An arginine on one strand of the target, a DUF861 domain-containing protein from Rhodobacterales, stands out in a site where strands meet loops bearing acidic and nonpolar side chains. The binder is a nanobody. Every structure here is computed, and every statement about binding comes from a prediction rather than a measurement.

Target sequence: MAARFFALDPHGPQGGIQPGSSIDIANVLSGTPNERSASFASLGARFDVGIFVSDAYEERIDDYPVFEVMVILDGHATAESDDGVVTALEPGRVYLLEPGWSGTWRQSEAVRKFTVVFQP

Starting nanobody sequence: QVQLVETGGGLVQPGGSLKLSCAASGSIFRIYLMGWYRQAPGKQRELVATMNFKGFTASEDSVKGRFTISRDNAKNTVYLQMNSLKPEDTAVYYCNADRGYGKGGDYWGQGTQVTVSS

Computed backbone of the complex, before any changes:
């Protein structure tokens, strides 16, 4: 495969954004996420760069499995750790979620984000 | 403890197709990196295709366009659709569940034999 240098389109790769299934509906506390996503690049599925879009919803997260960097493009959310720390997620800001994290994800509006996922 | 059971192997002619299934115990799909590997006699086990918990996939160049990994979350099952099979695809195919987080060992199935010959 030839190496590439390219911009990540904030509206998705060629072929567009497709319905996704990474949100476990058993953990949804409220709302209907209507998850859509696409991958820009992947290395053995252990390193993946993607885009995610979801409607307002709330989700319980237990023992998140990977490192994830989130670049918020649109919308707002909060992440409340089980230890009580609340992080506000805002457009133009970048966040890191570490493996093992547990807490509650709350989105009162649609969110669009780039994600970088690393599974060691 | 995660248990993985592969099915769907068999004897097929060159150019044929097979669909392998890997049934997992419990609801593990969203937590693990799932993969298909194969090992031909006298060769090292090699990666064929993987899928991460977000549903994104990767595959080895030699099978791109011919093999597709997919999953059915409701059945806790990962599939490998194999098309345009060639004699060099003959191998034992193994399903793997890997946390990828450095938490120790992978979980492996016992394998299913695929034989491509006329």
């Amino acid at each position: 495969m030839a190496a590439r240098f390219f911009a990540l389109d904030p509206h998705g790769p060629q072929g567009g954004i497709q319905p996704g299934s990474s949100i476990d509906i058993a953990n949804v506390l409220s709302g209907t996420p209507n998850e859509r996503s696409a991958s820009f690049a992947s290395l053995g599925a252990r390193f993946d760069v993607g885009i995610f879009v979801s409607d307002a919803y709330e989700e319980r997260i237990d023992d998140y499995p990977v490192f994830e960097v989130m670049v918020i493009l649109d919308g707002h959310a909060t992440a409340e750790s089980d230890d009580g720390v609340v992080t506000a997620l805002e457009p133009g800001r970048v966040y890191l979620l570490e493996p093992g994290w547990s807490g509650t994800w709350r989105q009162s509006e649609a969110v669009r984000k780039f994600t970088v996922v690393f599974q060691p | 403890q995660v248990q993985l059971v592969e099915t769907g192997g068999g004897l097929v002619q060159p150019g044929g197709s097979l669909k392998l299934s890997c049934a997992a115990s419990g609801s593990i799909f969203r937590i693990y990196l799932m993969g298909w590997y194969r090992q031909a006699p006298g060769k090292q086990r090699e990666l064929v295709a993987t899928m991460n918990f977000k549903g994104f996939t990767a595959s080895e160049d030699s099978v791109k366009g011919r093999f597709t990994i997919s999953r059915d979350n409701a059945k806790n099952t990962v599939y490998l659709q194999m098309n345009s099979l060639k004699p060099e695809d003959t191998a034992v195919y193994y399903c793997n569940a890997d946390r990828g987080y450095g938490k120790g060992g992978d979980y492996w199935g016992q394998g299913t034999q695929v034989t491509v010959s006329s």

Residues are numbered sequentially along each chain, not by an antibody scheme. That arginine, target Arg46, forms a salt bridge with Asp98 in CDR3, the nanobody's third binding loop. Each trial is made from, and compared with, the best design so far, called the parent sequence.

## Trial 1

What happens when binder Ile31 to Pro and Leu33 to Phe in CDR1 are combined with Lys54 to Met in CDR2?

Predicted binding is stronger, and all three substitutions enter the parent sequence. Ile31 only grazes target Pro65, whereas Pro31 rests against it and makes a backbone hydrogen bond to target Gln119. Phe33 keeps the leucine's contacts with target Ala45 and Arg46 and adds Gln119. Met54 gives up a salt bridge with target Glu68, stays against Ser22 and Phe52, and reaches Val117.

Elsewhere, binder Phe53 gains a backbone hydrogen bond to target Gln119, and binder Arg99 bonds to the backbone of target Asp63. Closer nonpolar packing may outweigh the lost charge pair, but no single substitution can take the credit.

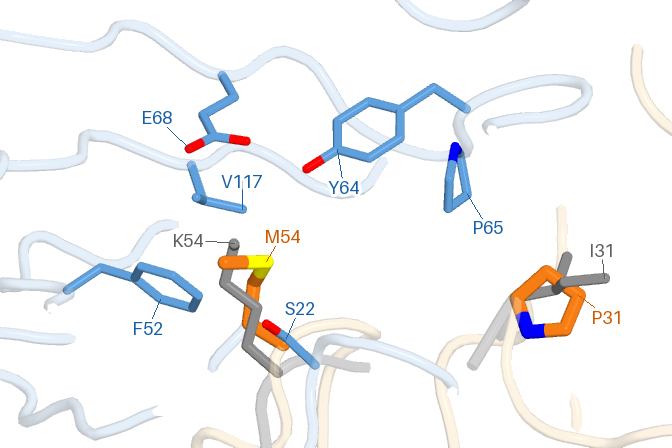
Lys54 to Met and Ile31 to Pro, with old side chains gray, new ones orange, and target residues including Phe52, Pro65, Glu68 and Val117 blue. These views use one predicted model apiece and draw its polar contacts as dashes; the text counts only contacts that most of the models share.

## Trial 2

How does the binder fare with Phe53 to Val, Phe56 to Leu and Tyr101 to Asn?

Predicted binding is much weaker, and the complex cannot be modelled reliably. In the parent sequence, CDR2's Phe53 lies on target Tyr64, Pro65 and Val66, while Phe56 covers target Ser37, Ala38, Ser39 and Asp48. CDR3's Tyr101 meets target Phe67 and Pro120. Losing these broad rings together probably removes too much packing surface.

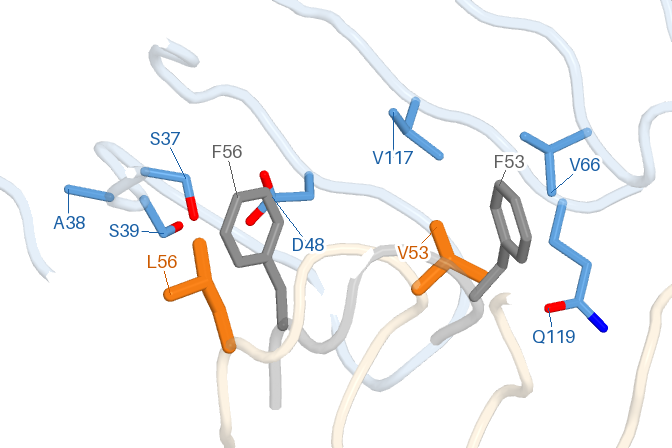
Phe53 to Val and Phe56 to Leu, with target Ser37, Ala38, Ser39, Asp48 and Val66.

## Trial 3

What follows from binder Phe33 to Leu, Asn52 to Ser and Asp98 to Gly, one in each CDR?

Predicted binding is greatly reduced, with no dependable placement on the target. The substitutions shrink the side chain lying against target Ala45, Arg46 and Gln119, shorten the one bonding to Ala45's backbone, and remove the charge paired with Arg46. The starting design manages with Leu33, which suggests that the other two contribute.

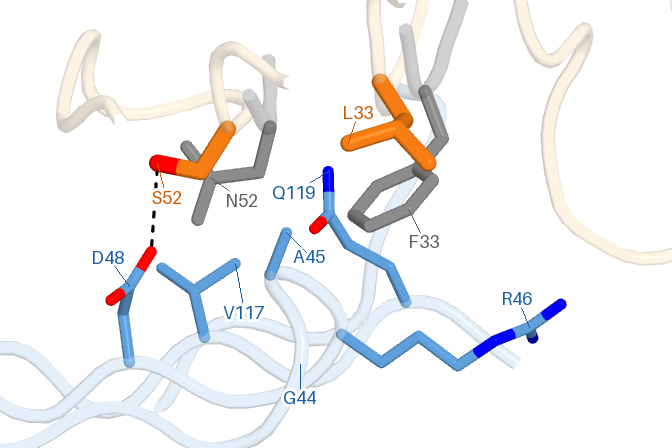
Phe33 to Leu and Asn52 to Ser, with target Ala45, Arg46 and Gln119.

## Trial 4

What does binder Phe53 to Trp do on its own?

It makes predicted binding far weaker. Phenylalanine fits against the target loop from Tyr64 to Val66, and tryptophan's larger double ring may be too bulky there. No trustworthy model of the variant is available to confirm a clash.

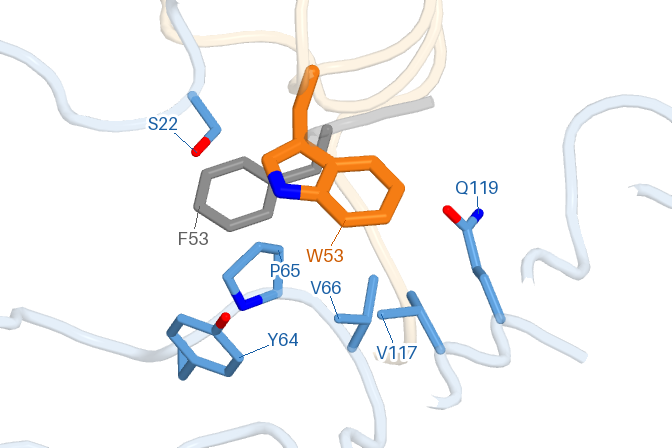
Phe53 to Trp, with target Tyr64, Pro65, Val66 and Gln119.

## Trial 5

Does Phe29 to Val, in the binder's CDR1, make a difference?

Predicted binding is sharply reduced, and the binder's placement becomes uncertain. Phe29 has no lasting contact with the target, so contacts do not explain this. A phenylalanine here often packs into the nanobody's own core, and it may support the shape of CDR1.

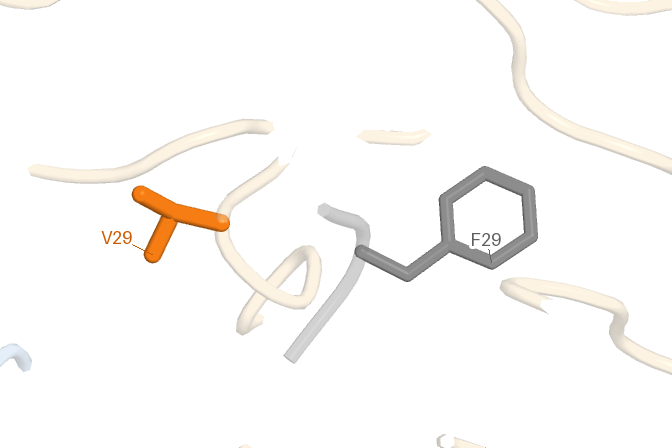
Phe29 to Val, overlaid on the parent sequence's pose, with no target residue near enough to draw.

## Trial 6

How do binder Phe53 to Tyr, Thr57 to Ser and Lys103 to Arg compare with the parent sequence?

Predicted binding is weaker, although the interface changes little. Tyr53 retains the phenylalanine's contacts. In CDR2, Thr57 brushes target Ser42 and Ala45, and Ser57 only the latter. In CDR3, Arg103 preserves the salt bridge with target Asp63 and adds packing against target Pro99. These contacts offer no clear cause for the decline.

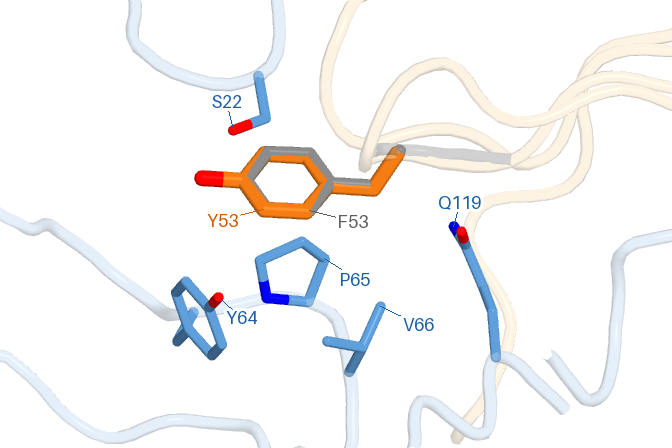
Phe53 to Tyr, with target Tyr64, Pro65, Val66 and Gln119.

## Trial 7

What is the effect of Arg30 to Asn in the binder's CDR1?

The result is much weaker predicted binding, without a reliable bound structure. Arg30 lies against target Asp24 and hydrogen-bonds to the backbone of target Ser22. Asparagine can also donate hydrogen bonds, but it is short and neutral, so reach, positive charge or both probably matter beside this acidic residue.

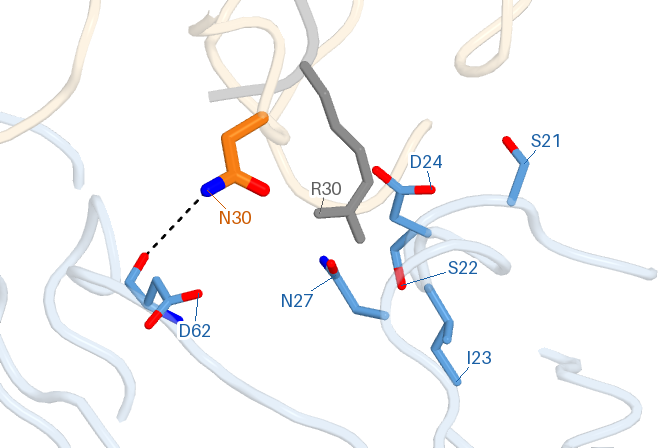
Arg30 to Asn, with target Ser21, Ser22 and Asp24.

## Trial 8

Where do binder Pro31 to Leu, Phe53 to Ile and Arg99 to Glu lead?

Predicted binding is greatly reduced, and no convincing complex emerges. Pro31 and Phe53 both rest on target Pro65, where branched side chains may fit less well than rings. Arg99, in CDR3, forms a salt bridge with target Asp63, which glutamate would be expected to repel. These possible costs cannot be separated.

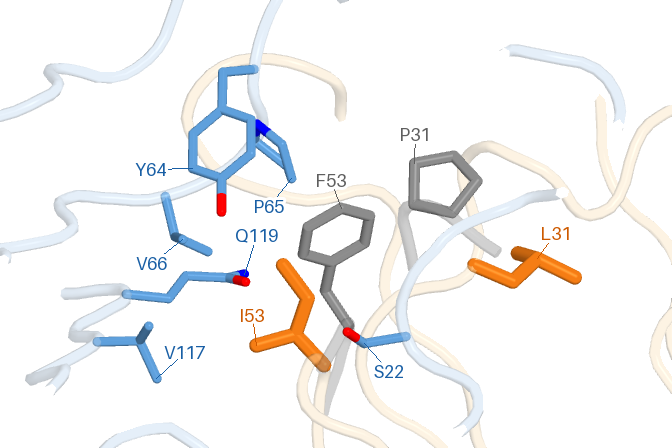
Phe53 to Ile and Pro31 to Leu, with target Tyr64, Pro65, Val66 and Gln119.

## Trial 9

What if binder Phe53 to Tyr comes with Thr57 to Asp and Lys103 to Tyr?

Predicted binding is far weaker, leaving the new contacts unknown. Tyr53 also appears in the milder decline of trial 6, so suspicion falls on its companions. Tyr103 cannot replace lysine's salt bridge with target Asp63, and Asp57 introduces a charge where threonine skims target Ser42 and Ala45.

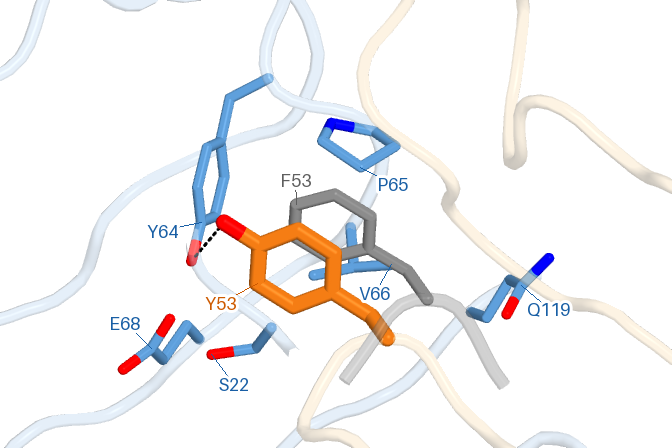
Phe53 to Tyr, with target Tyr64, Pro65, Val66 and Glu68.

## Trial 10

How does the binder respond to Arg30 to Thr, Phe53 to Asp and Gly55 to Glu?

Its predicted binding is severely reduced, and it finds no clear position. Threonine lacks arginine's reach toward target Ser22 and Asp24, while aspartate offers a charge to the nonpolar target Pro65 and Val66. Glu55 adds bulk in CDR2 where glycine just grazes target Ser21. Any of these could contribute.

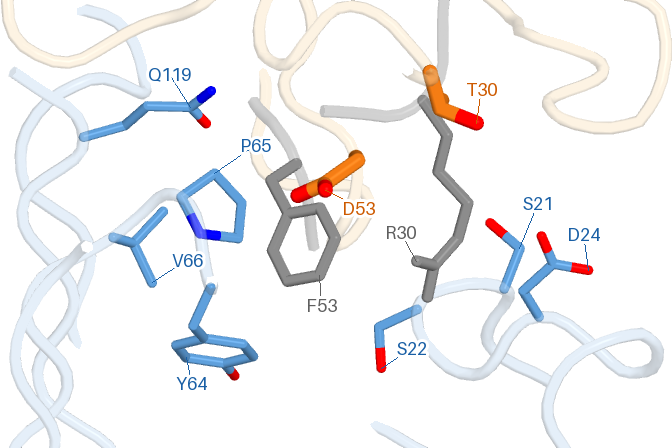
Phe53 to Asp and Arg30 to Thr, overlaid on the parent sequence's pose, with target Ser22, Asp24, Pro65 and Val66.

## Trial 11

What comes of binder Tyr32 to Thr, Asn52 to Asp and Met54 to Thr?

Much weaker predicted binding follows, with no credible bound arrangement. Tyr32, in CDR1, has only slight contact with target Gln119. Asn52 bonds to the backbone of target Ala45, and aspartate lacks its hydrogen-bond donor. Threonine is probably too short to span target Ser22, Phe52 and Val117 as Met54 does.

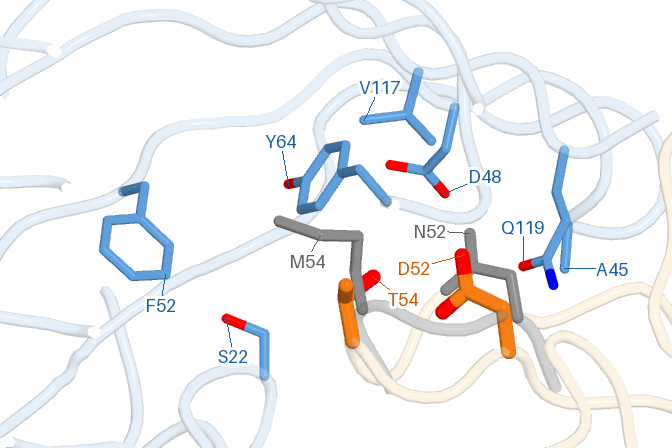
Met54 to Thr and Asn52 to Asp, overlaid on the parent sequence's pose, with target Ser22, Ala45, Phe52 and Val117.

## Trial 12

What do binder Arg30 to Asp, Phe56 to Trp and Ala58 to Asn do together?

They leave predicted binding far weaker and the complex poorly defined. Asp30 reverses the charge next to target Asp24, inviting repulsion. In CDR2, tryptophan may crowd the target strand from Ser37 to Ser39, and asparagine may not fit where the small Ala58 meets target Gly44.

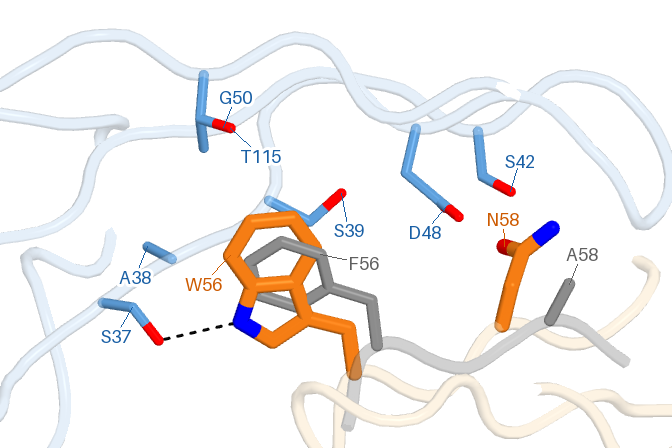
Phe56 to Trp and Ala58 to Asn, with target Ser37, Ala38, Ser39, Ser42 and Asp48.

## Trial 13

How does binder Phe53 to Gly turn out as a single substitution?

Predicted binding is reduced. Gly53 loses the ring's packing on target Tyr64, Pro65 and Val66 and the bond to Gln119, and merely brushes Ser22. Binder Pro31 loses its contacts with target Pro65 and Gln119, and the binder's framework Arg71 loses its bond to the backbone of target Ser21.

However, binder Tyr32 now lies against target Pro65, Val66 and Val117. Its ring may partly fill the vacancy, which could explain why glycine costs less than tryptophan.

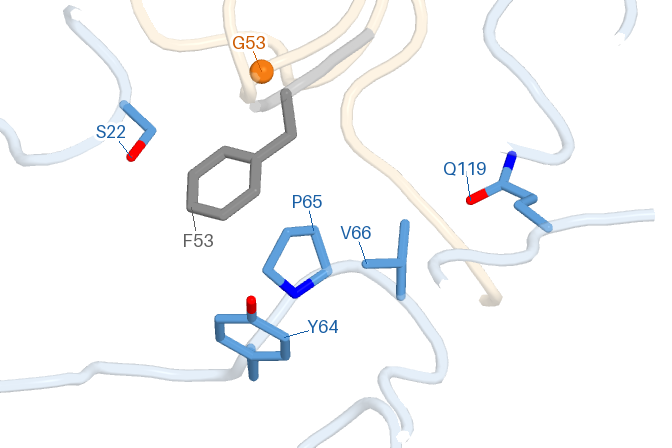
Phe53 to Gly, with target Ser22, Tyr64, Pro65 and Val66.

## Trial 14

What results from binder Arg30 to Gln, Tyr101 to Val and Lys103 to Leu?

Predicted binding is steeply reduced, and the variant cannot be placed with confidence. Glutamine and leucine remove the positive charges facing target Asp24 and Asp63, and valine offers less surface than tyrosine to target Phe67 and Pro120. Trial 7 suggests that losing Arg30 might be enough, but glutamine is not tested alone.

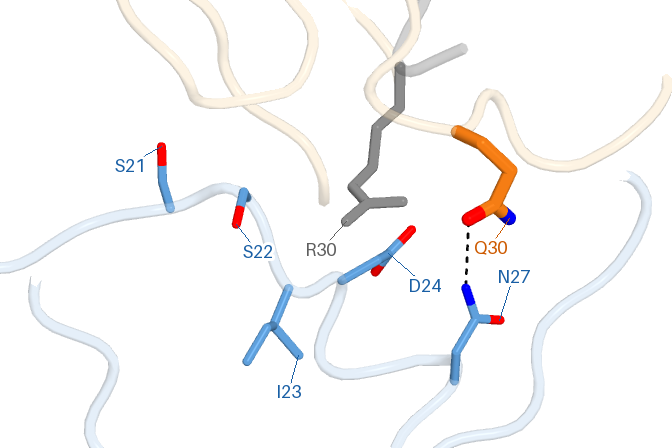
Arg30 to Gln, with target Ser21, Ser22 and Asp24.

## Trial 15

Does Ile28 to Ser, in the binder's CDR1, change anything?

Predicted binding is much stronger, and Ser28 joins the parent sequence. Neither isoleucine nor serine touches the target consistently, though binder Met54 gains packing against target Glu68. That hardly explains so large a gain. A small polar residue may let CDR1 settle into a more favorable shape.

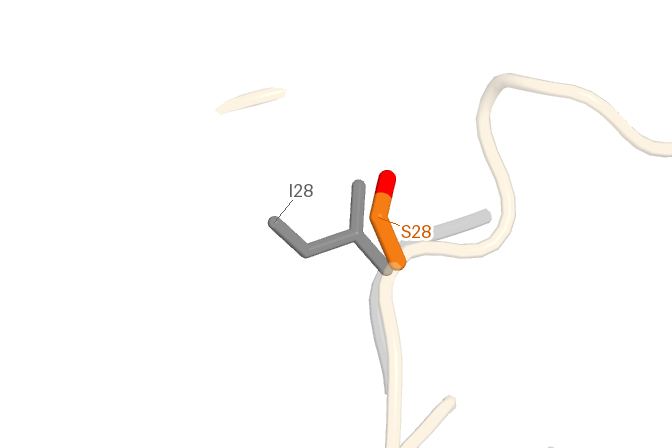
Ile28 to Ser, with no target residue near enough to draw.

## Trial 16

How does the binder do with Phe56 to Met, Gly100 to Ile and Tyr101 to Leu?

Predicted binding is weaker. Met56 keeps target Asp48 but loses Ser37, Ala38, Ser39 and Phe52. In CDR3, Leu101 keeps target Pro99 and Pro120 but loses Phe67, while Ile100 presses on Pro120, which glycine hardly reaches.

Binder Phe53 adds packing on target Gln119, but binder Met54 leaves target Glu68, and binder Lys103 trades its salt bridge with target Asp63 for a backbone hydrogen bond. The gains apparently fail to replace the coverage of the flat aromatic rings.

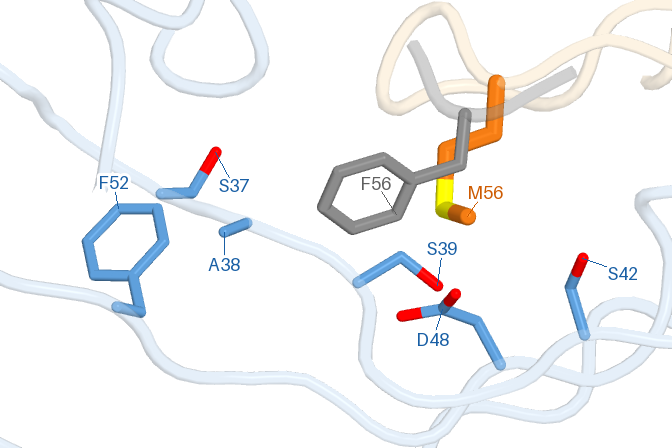
Phe56 to Met, with target Ser37, Ala38, Ser39, Asp48 and Phe52.

## Trial 17

What happens with binder Phe33 to Tyr, Met54 to Leu and Arg99 to Gln?

This combination greatly reduces predicted binding and yields no reliable complex. Tyrosine adds a hydroxyl where Phe33 meets target Ala45, Arg46 and Gln119. Branched leucine may not follow methionine's flexible path among target Ser22, Phe52, Glu68 and Val117, and glutamine cannot form Arg99's salt bridge with target Asp63. Which matters most is unresolved.

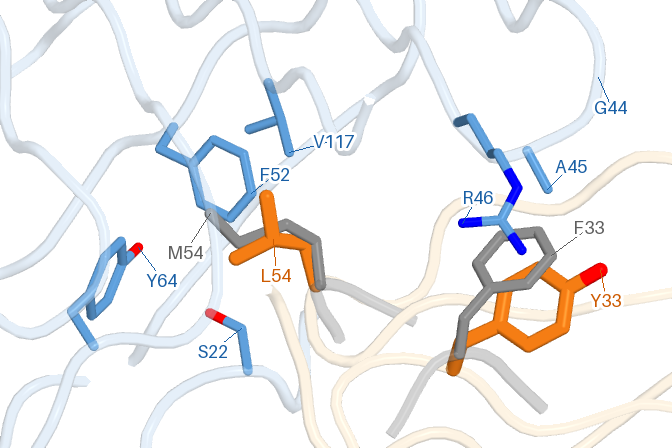
Met54 to Leu and Phe33 to Tyr, with target Ser22, Ala45, Arg46, Phe52 and Val117.

## Trial 18

What is the outcome of binder Arg30 to Trp, Pro31 to Lys and Asn52 to Tyr?

Predicted binding is far weaker, and the bound arrangement is uncertain. In the current parent sequence, Arg30 forms a salt bridge with target Asp24 and bonds to the backbones of Ser21 and Ser22, a network tryptophan is unlikely to reproduce. Lysine brings charge to the contact with target Pro65, and tyrosine may be too large beside target Ala45.

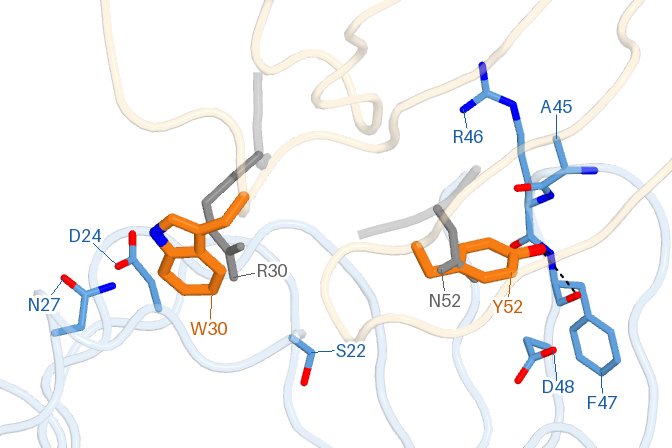
Asn52 to Tyr and Arg30 to Trp, with target Ser22, Asp24, Ala45 and Arg46.

## What the target wants

The best design comes from trial 15 and carries Ile28 to Ser, Ile31 to Pro, Leu33 to Phe and Lys54 to Met. Its predicted binding is greatly improved over the start, and its interface is modelled with confidence.

Final nanobody sequence: QVQLVETGGGLVQPGGSLKLSCAASGSSFRPYFMGWYRQAPGKQRELVATMNFMGFTASEDSVKGRFTISRDNAKNTVYLQMNSLKPEDTAVYYCNADRGYGKGGDYWGQGTQVTVSS

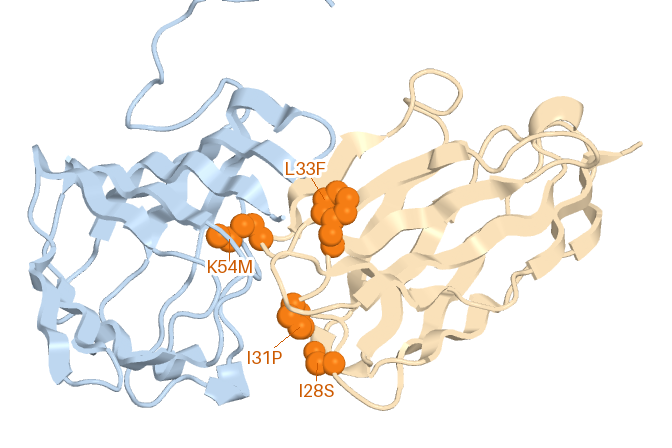
The whole final complex, with the target pale blue, the binder pale orange and side chains that differ from the start as orange spheres.

The predictions favor well-fitted nonpolar side chains on the binder: Pro31 and Phe53 around target Pro65, Phe33 against target Ala45 and Arg46, and Met54 by target Phe52 and Val117. Broad rings also appear suited to binder position 56, over the target strand around Ala38, and position 101, against target Phe67, Pro99 and Pro120.

They also favor complementary charges, with binder Arg30 facing target Asp24, binder Arg99 and Lys103 facing target Asp63, and binder Asp98 facing target Arg46. Binder Thr50, Asn52 and Arg71 supply hydrogen bonds to the target's backbone. Although they lack steady target contacts, serine is preferred to isoleucine at binder position 28, and phenylalanine to valine at 29.

The evidence is most direct for binder Ser28, Phe29, Arg30 and Phe53, where single substitutions isolate the effect; the rest depends on grouped substitutions or modelled contacts. On that basis, the predictions argue against enlarging or removing the ring at 53, stripping several aromatic contacts at once, and neutralizing or reversing the charges that face the target's aspartates.